Design review of a nanobody against a Bdellovibrionales NADAR family protein

The starting design is a 125-residue nanobody that sits across loops and helices of a NADAR family protein from a Bdellovibrionales bacterium, making much of its contact through CDR3. All structures and outcomes here are computed from predicted complexes, and none is measured.

Target sequence: MKFKGKRLFLVSLLCISTLVEAKGYPDHWWKVVDQKEAKWWEVLPQKAQPGEVVLSKRNELGLLSNFAATPFVLDGKRYASLEGFWQMMLYPESSNDQRINKKVQWKYTREQVAHMVAFEAKKAGDLAYNNMKILGINYVTYQGKKIIYKTSEKGDHYKLILRATLAKLEQNPKVQAVLMQTKGLRLVPDHVQPLDAPPSWKYHKIYMEIRDKDLLKQTL

Starting nanobody: QVQLQESGGGLVQAGGSLRLSCAASGRTYRLYAAGWFRKAPGKEREFVAAINLRTGSTYYADSVKGRFAFSRDNAKNTVYLQMNSLKPEDTAVYYCVANRLADSEDVFESEDAYWGQGTQVTVSS

In silico complex, binder last:
Amino acid sequence: MKFKGKRLFLVSLLCISTLVEAKGYPDHWWKVVDQKEAKWWEVLPQKAQPGEVVLSKRNELGLLSNFAATPFVLDGKRYASLEGFWQMMLYPESSNDQRINKKVQWKYTREQVAHMVAFEAKKAGDLAYNNMKILGINYVTYQGKKIIYKTSEKGDHYKLILRATLAKLEQNPKVQAVLMQTKGLRLVPDHVQPLDAPPSWKYHKIYMEIRDKDLLKQTL
Amino acid sequence: QVQLQESGGGLVQAGGSLRLSCAASGRTYRLYAAGWFRKAPGKEREFVAAINLRTGSTYYADSVKGRFAFSRDNAKNTVYLQMNSLKPEDTAVYYCVANRLADSEDVFESEDAYWGQGTQVTVSS
């Protein structure tokens, strides 16, 4: 009647505590950030649940952000960051491009955006999104191909973002080392996304899949 | 499609208070950022306040800090701006804005931002 329930409960609590300590993760990954120093949009490191780590830009986990200055080559062209790669695809690619239109001004060239990082690349993307809204265009281009983006499926845009993420990891050993140091943890963003966000937005899940399935050692 | 409807504007004497409401309807996505902007005649539209709808964190423009308070009722898909100690320079059309992301200072400038049609606030001397 009273023999079995209590012991199982206590063992579960001890195992969780011991597992975290045995991994030896850097303590600063969960360093408490003063709310007065926090950005209003930010998910702070101390908000991680057991078994989680927040991909904060306040430490080396920020290398797993698209913003990071992590240059890579893909298909013979150099990019300064994943953010620059993502945002440059919104910009006109050739003289025949339908996005070249008198209704809009393109503040940057595609090549300029390819060499941007961080907030500069994001702002370039915001300007491009405004132009595309005016034009009624809902695709990006890569190597002359129109690609529908922000889809719920893991389609061509997602596969391209995955391929670029692999190139970033292959060509930046420090980023690869940081990713592998997170093994055993669930990665969470330092910002809020909807649960039904497109798979291409879920960079934390892309990194976990690469890490956990050993995709750097396999052909995709 | 998400639609934002502001209410609670009107005429008030200096030193008075108003509470603006912004209700979201017709949404296909959960929203995680909300904000208020205002436009006075002859001025550029300016930021007033932002709230993270998941965490409750808020941020205010210096001109309204300590006088305005942003709050939410997630069950009603509604946010509120309590405006106290109103001044004639607070006179403007107030716009509610929202986004399904809360990821940057510039989140309301992005493709996914939704804007209301505005509500007039007039503060008389």

Residues are numbered sequentially along each chain, not by an antibody scheme. The target's Trp40 is surrounded by the binder's Ala33, Ala50, Asn52, Ser57, Tyr59, Val107 and Phe108. The binder's Ala102 forms a backbone-to-backbone hydrogen bond with target Val192, in a loop also touched by CDR1 and CDR2. Farther along CDR3, Glu111 and Asp112 form salt bridges with target Lys150. This design is the current lead at the outset.

D106E, in CDR3, is predicted to be harmless, with no clear gain. The binder's Asp106 only grazes target Lys123, whereas the longer glutamate rests against it and forms a salt bridge. An exposed charge pair may gain little over contact with water. The mutation is not carried forward.

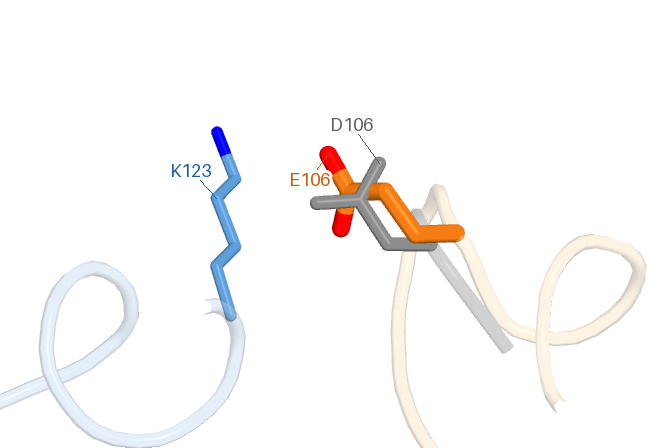
D106E beside target Lys123, with the old side chain gray, the new one orange and target residues blue, as in all the close-ups. Throughout, dashed lines are the polar contacts of just the one model drawn; the text follows the consensus of the predictions, so the two can differ.

R100L with S110K, both in CDR3, is predicted to be very harmful. In the current lead, Arg100 lies against target Pro194 and Ser110 only brushes target Asp126. The variant has no reliable placement on the target, so there are no new contacts to read. Either the lost charge at 100 or the added bulk and charge at 110 could be responsible.

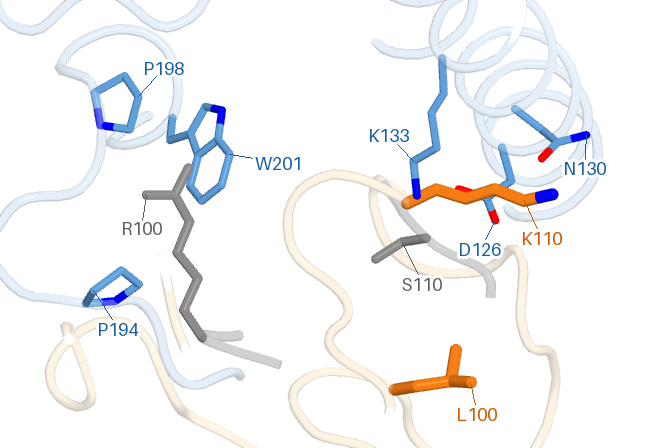
R100L and S110K overlaid on the earlier design's pose, near target Asp126, Asn130, Lys133 and Pro194.

The CDR3 mutation E105R is predicted to be strongly harmful, leaving no dependable binding mode. The binder's Glu105 hydrogen-bonds to target Trp41, with target Lys39 and Lys122 nearby. Arginine probably fails because it removes a hydrogen-bond acceptor and brings positive charge close to those lysines.

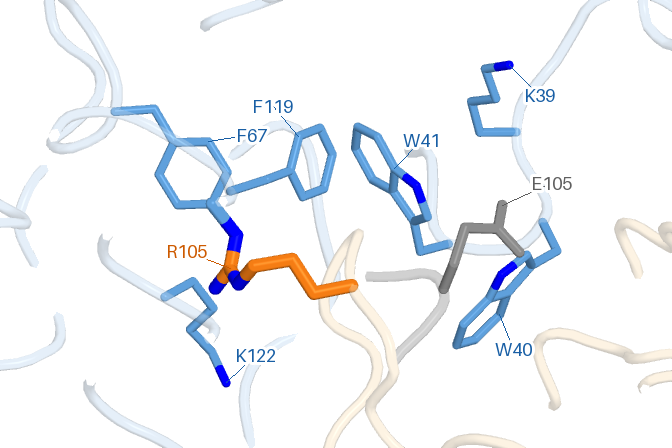
E105R with target Lys39, Trp40, Trp41 and Lys122.

A variant combining A50G in CDR2 with E111T in CDR3 is predicted to be very harmful, and its position on the target is uncertain. Glycine removes the methyl group that Ala50 sets against target Trp40. Threonine cannot keep the salt bridge from Glu111 to target Lys150 and has less reach toward target Tyr129. The two effects cannot be separated.

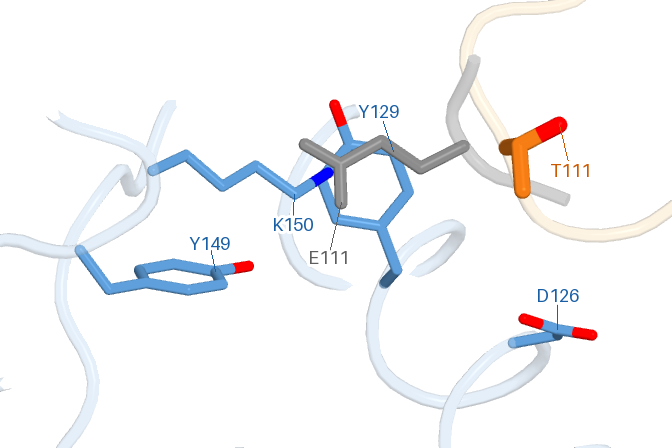
E111T with target Asp126, Tyr129 and Lys150.

Y29K in CDR1 together with S104V in CDR3 is predicted to be highly harmful. Before the change, Tyr29 rests on target Asp196 and Ser104 on target Lys122. Afterward the complex is too uncertain to interpret. The variant trades a ring for a positive charge and a small hydroxyl side chain for a branched hydrophobic one, and this result alone cannot say which matters.

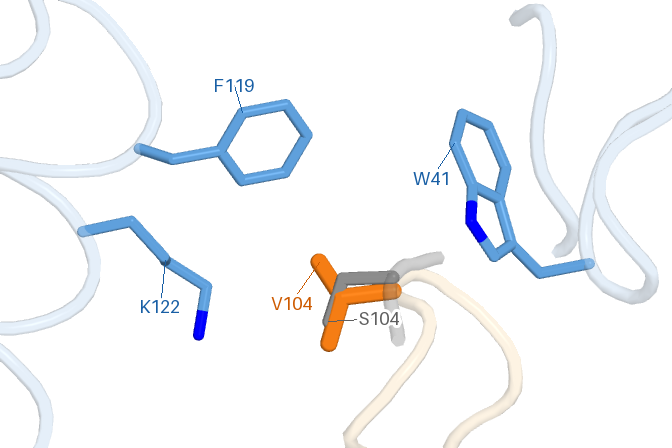
S104V with target Trp41, Phe119 and Lys122.

Pairing I51V and Y59R in CDR2 is predicted to be harmful. Position 51 only skims target Trp40 with either side chain, and Arg59 lies against that tryptophan as Tyr59 does. Elsewhere, the binder's Arg30 gains a salt bridge to target Asp196 and Glu105 packs against target Trp41, but Ala102 loses its packing on target Val192. That loss, or a poorer fit of arginine to Trp40, may outweigh the gains.

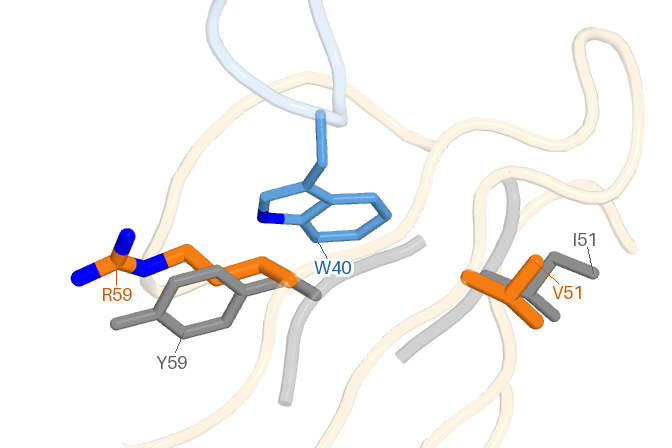
Y59R and I51V beside target Trp40.

S57R in CDR2 with A102Y in CDR3 is predicted to be severely harmful, and no credible complex emerges. Ser57 borders target Trp40, while Ala102 sits against target Val192, close enough for their backbones to hydrogen-bond. Both mutations put large side chains where small ones meet the target, so crowding is plausible at either site.

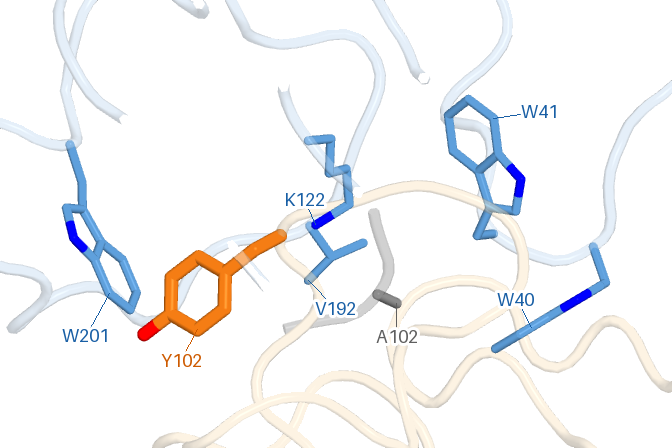
A102Y overlaid on the earlier design's pose, among target Trp40, Trp41, Val192 and Trp201.

The neighboring CDR3 mutations L101F and A102I are together predicted to be very harmful. Leu101 touches target Gln193 and Trp201, right next to the backbone pairing made by Ala102. The variant has no well-defined position. Added bulk may hold CDR3 away from the target loop, however hydrophobic the new side chains are.

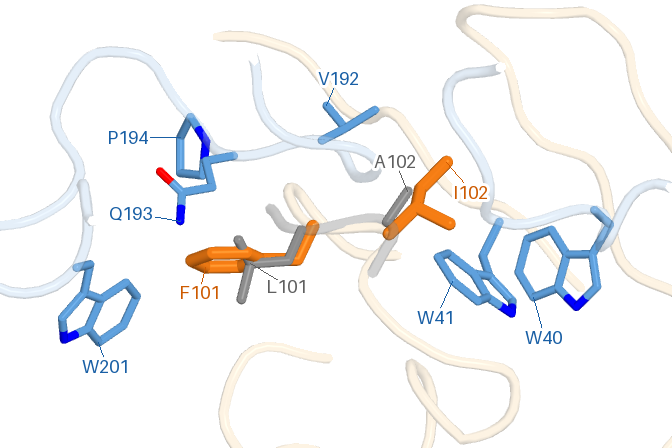
L101F and A102I with target Trp40, Trp41, Val192, Gln193 and Trp201.

Combining R100M and A102E in CDR3 is predicted to be strongly harmful, with no trustworthy placement. Methionine could imitate the hydrocarbon stretch of Arg100 against target Pro194, but lacks its charge. Glutamate puts both length and charge into the close contact with target Val192. Either could unsettle the loop.

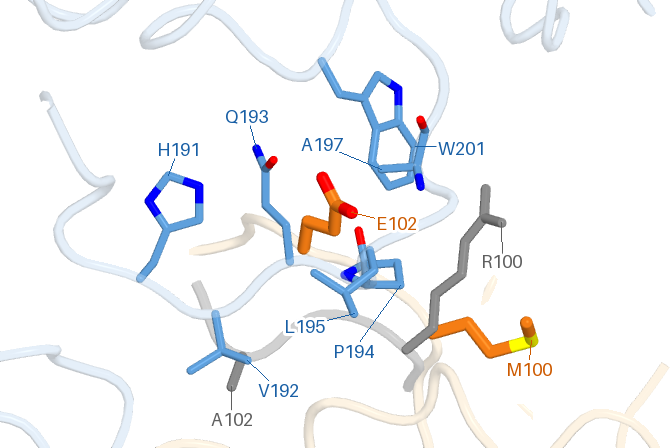
A102E and R100M overlaid on the earlier design's pose, along target His191, Val192, Gln193 and Pro194.

Y29K alone, in CDR1, is predicted to be helpful, and the variant becomes the current lead. Where Tyr29 merely lies against target Asp196, lysine forms a salt bridge with it. Matching that charge appears to be worth more than the contact the binder's Tyr32 loses with target Pro194. The result also points to S104V as the liability in the earlier pair, perhaps because valine fits poorly beside target Lys122.

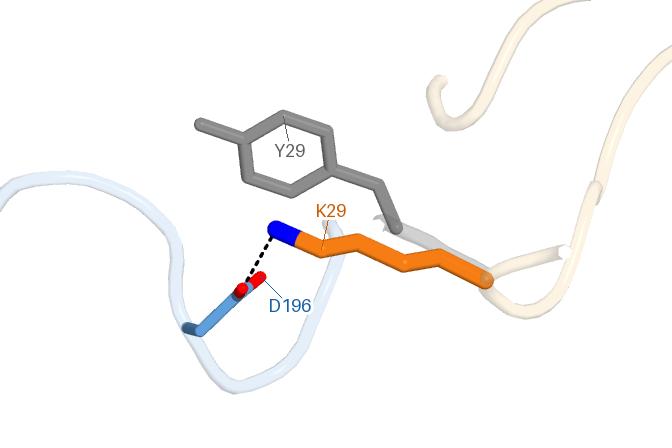
Y29K beside target Asp196.

L101A, in CDR3, is predicted to be helpful and joins Y29K in the current lead. Leu101 touches target Gln193, Pro194 and Trp201, while alanine keeps only Pro194. The surrounding contacts rearrange. The binder's Arg30 now lies against target Leu195 and forms a salt bridge with Asp196, and the binder's Asn52 gains a hydrogen bond to the backbone of target Trp41. Its Glu111 and Asp112 lose their salt bridges to target Lys150. The smaller side chain seems to let the nanobody settle differently, so the benefit probably arises away from the mutated residue.

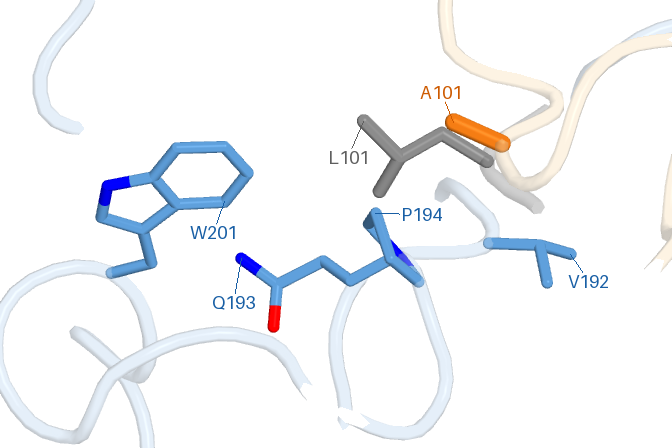
L101A with target Val192, Gln193, Pro194 and Trp201.

The CDR3 mutation F108I is predicted to be very harmful, and the variant finds no convincing position. The binder's Phe108 is part of the enclosure around target Trp40. Isoleucine is also hydrophobic, but its shorter, branched shape probably cannot replace a flat ring against the tryptophan.

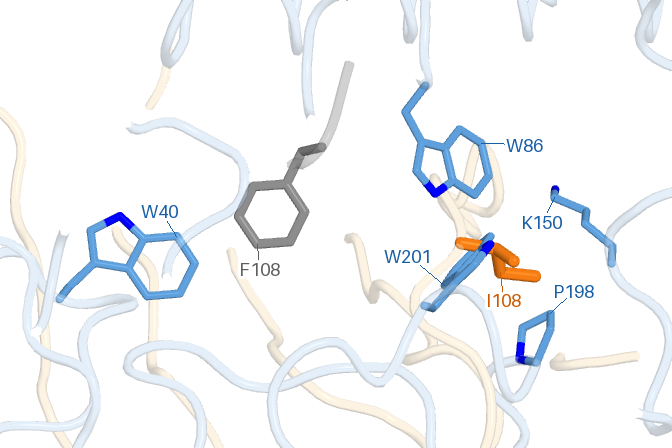
F108I overlaid on the earlier design's pose, with target Trp40, Trp86, Lys150 and Trp201.

A102T, in CDR3, is predicted to be severely harmful, leaving the binding mode unresolved. In the current lead, Ala102 fits against target Trp41 and Val192 while keeping its backbone hydrogen bond. This variant isolates the position, and even a modest enlargement fails, which suggests there is room for little more than a methyl group.

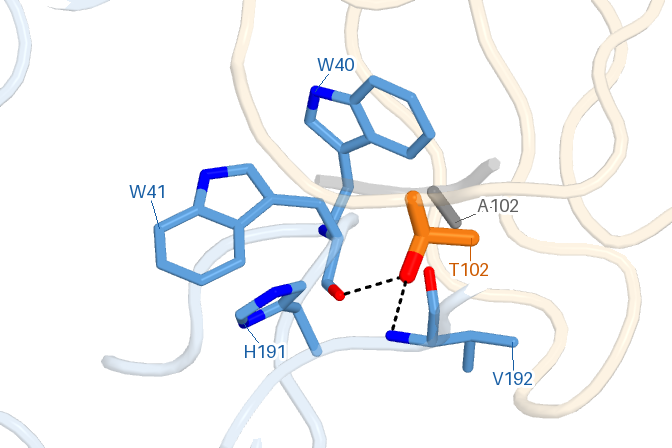
A102T with target Trp40, Trp41, His191 and Val192.

Farther along CDR3, D112I is predicted to be highly harmful. Asp112 now rests on target Tyr129, hydrogen-bonds to it and forms a salt bridge with target Lys133. Isoleucine can supply neither polar interaction, which is the likely reason the variant cannot be placed reliably.

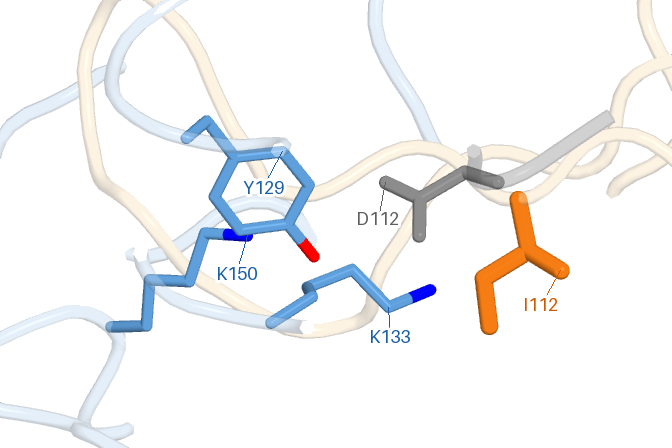
D112I overlaid on the earlier design's pose, with target Tyr129, Lys133 and Lys150.

R100K with E111P, both in CDR3, is predicted to be helpful, and both mutations enter the current lead. Lys100 preserves the contact with target Pro194 and the salt bridge to target Asp196 that Arg100 has by this stage. Glu111 lies against target Asn130 and Lys133, with a backbone hydrogen bond to Asn130. Proline keeps that packing, adds target Tyr129 and makes its backbone hydrogen bond to Lys133 instead. Its ring may suit this helix face and stiffen CDR3, although neither mutation is tested alone.

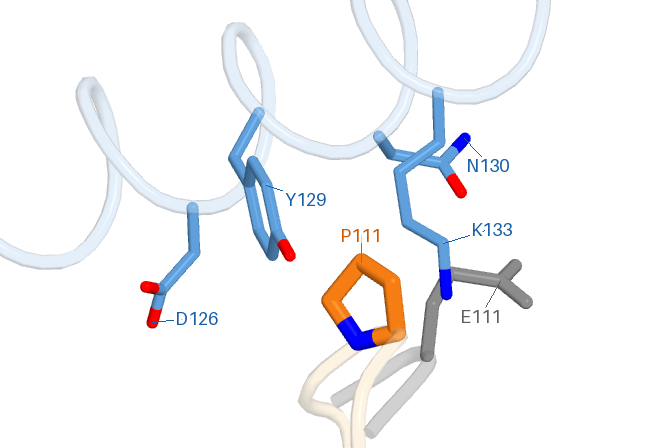
E111P with target Asp126, Tyr129, Asn130 and Lys133.

L31I in CDR1 with A102N in CDR3 is predicted to be very harmful. Position 31 has no consistent target contact before or after. Asn102 keeps the backbone hydrogen bond to target Val192, but packs against target Trp40 and Trp41 rather than Trp41 and Val192. The binder also loses the hydrogen bonds from Asn52 and Glu105 to target Trp41, and the salt bridge from Lys100 to target Asp196. A larger residue at 102 displacing its neighbors would fit the other variants there, though L31I may contribute.

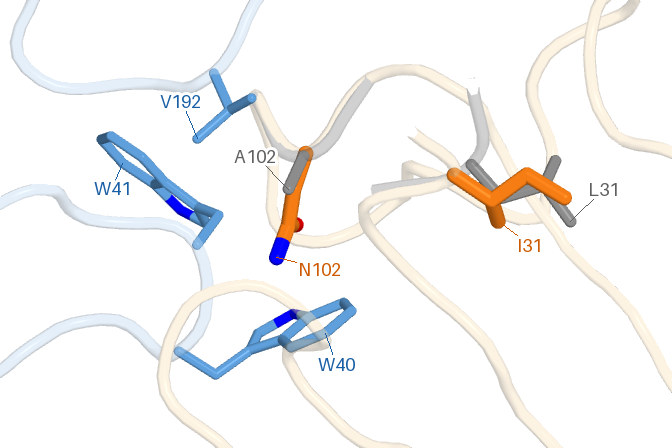
A102N and L31I, with target Trp40, Trp41 and Val192.

D106P, in CDR3, is predicted to be strongly harmful, with no clear docking position. Asp106 hardly touches target Lys123, so lost contacts explain little. Since glutamate is tolerated here, proline's restricted backbone may be distorting the stretch that presents the binder's Glu105, Val107 and Phe108.

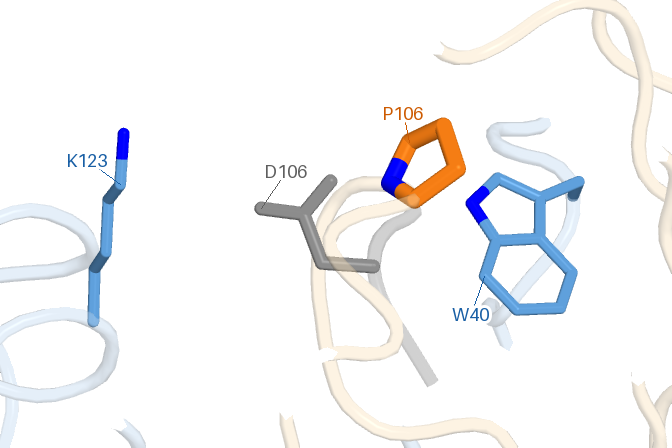
D106P with target Trp40 and Lys123.

The best design overall carries Y29K, R100K, L101A and E111P. It is predicted to be far better than the start, and its interface is modelled with confidence.

Final nanobody: QVQLQESGGGLVQAGGSLRLSCAASGRTKRLYAAGWFRKAPGKEREFVAAINLRTGSTYYADSVKGRFAFSRDNAKNTVYLQMNSLKPEDTAVYYCVANKAADSEDVFESPDAYWGQGTQVTVSS

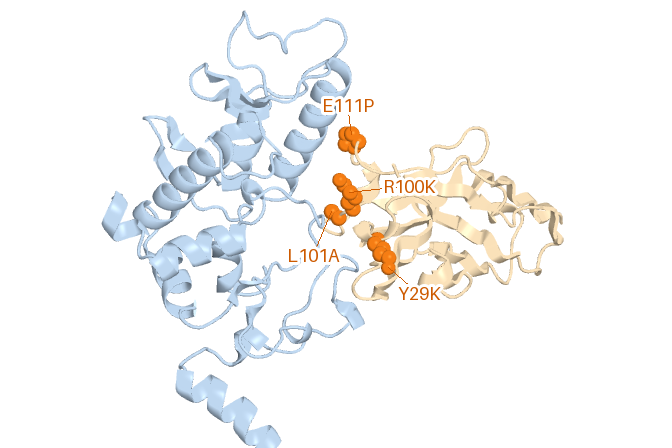
The whole final complex, with the target pale blue, the binder pale orange and side chains that differ from the start as orange spheres.

The predictions favor a binder that encloses target Trp40 and lies close against the target loop from His191 to Asp196. Around Trp40, they favor keeping the aromatic Phe108 and, less certainly, Tyr59 and the small residues at binder positions 50 and 57. Asn52 supplies hydrogen bonds to the target backbone there. Alanine is preferred over leucine at binder position 101, and over every replacement tried at 102, where the binder's backbone pairs with target Val192.

Around this core, the predictions favor complementary charges. Target Asp196 suits basic binder residues: Lys29 helps when introduced, although Arg30 and Lys100 hold the salt bridges in the final model. The binder's acidic Asp103, Glu105 and Asp112 meet target Lys122, Lys39 and Lys133, respectively, and Pro111 fits the helix bearing target Tyr129. The changes to avoid are extra bulk at binder position 102, valine at 104, charge reversal at 105, proline at 106, loss of the ring at 108 and a hydrophobic replacement at 112.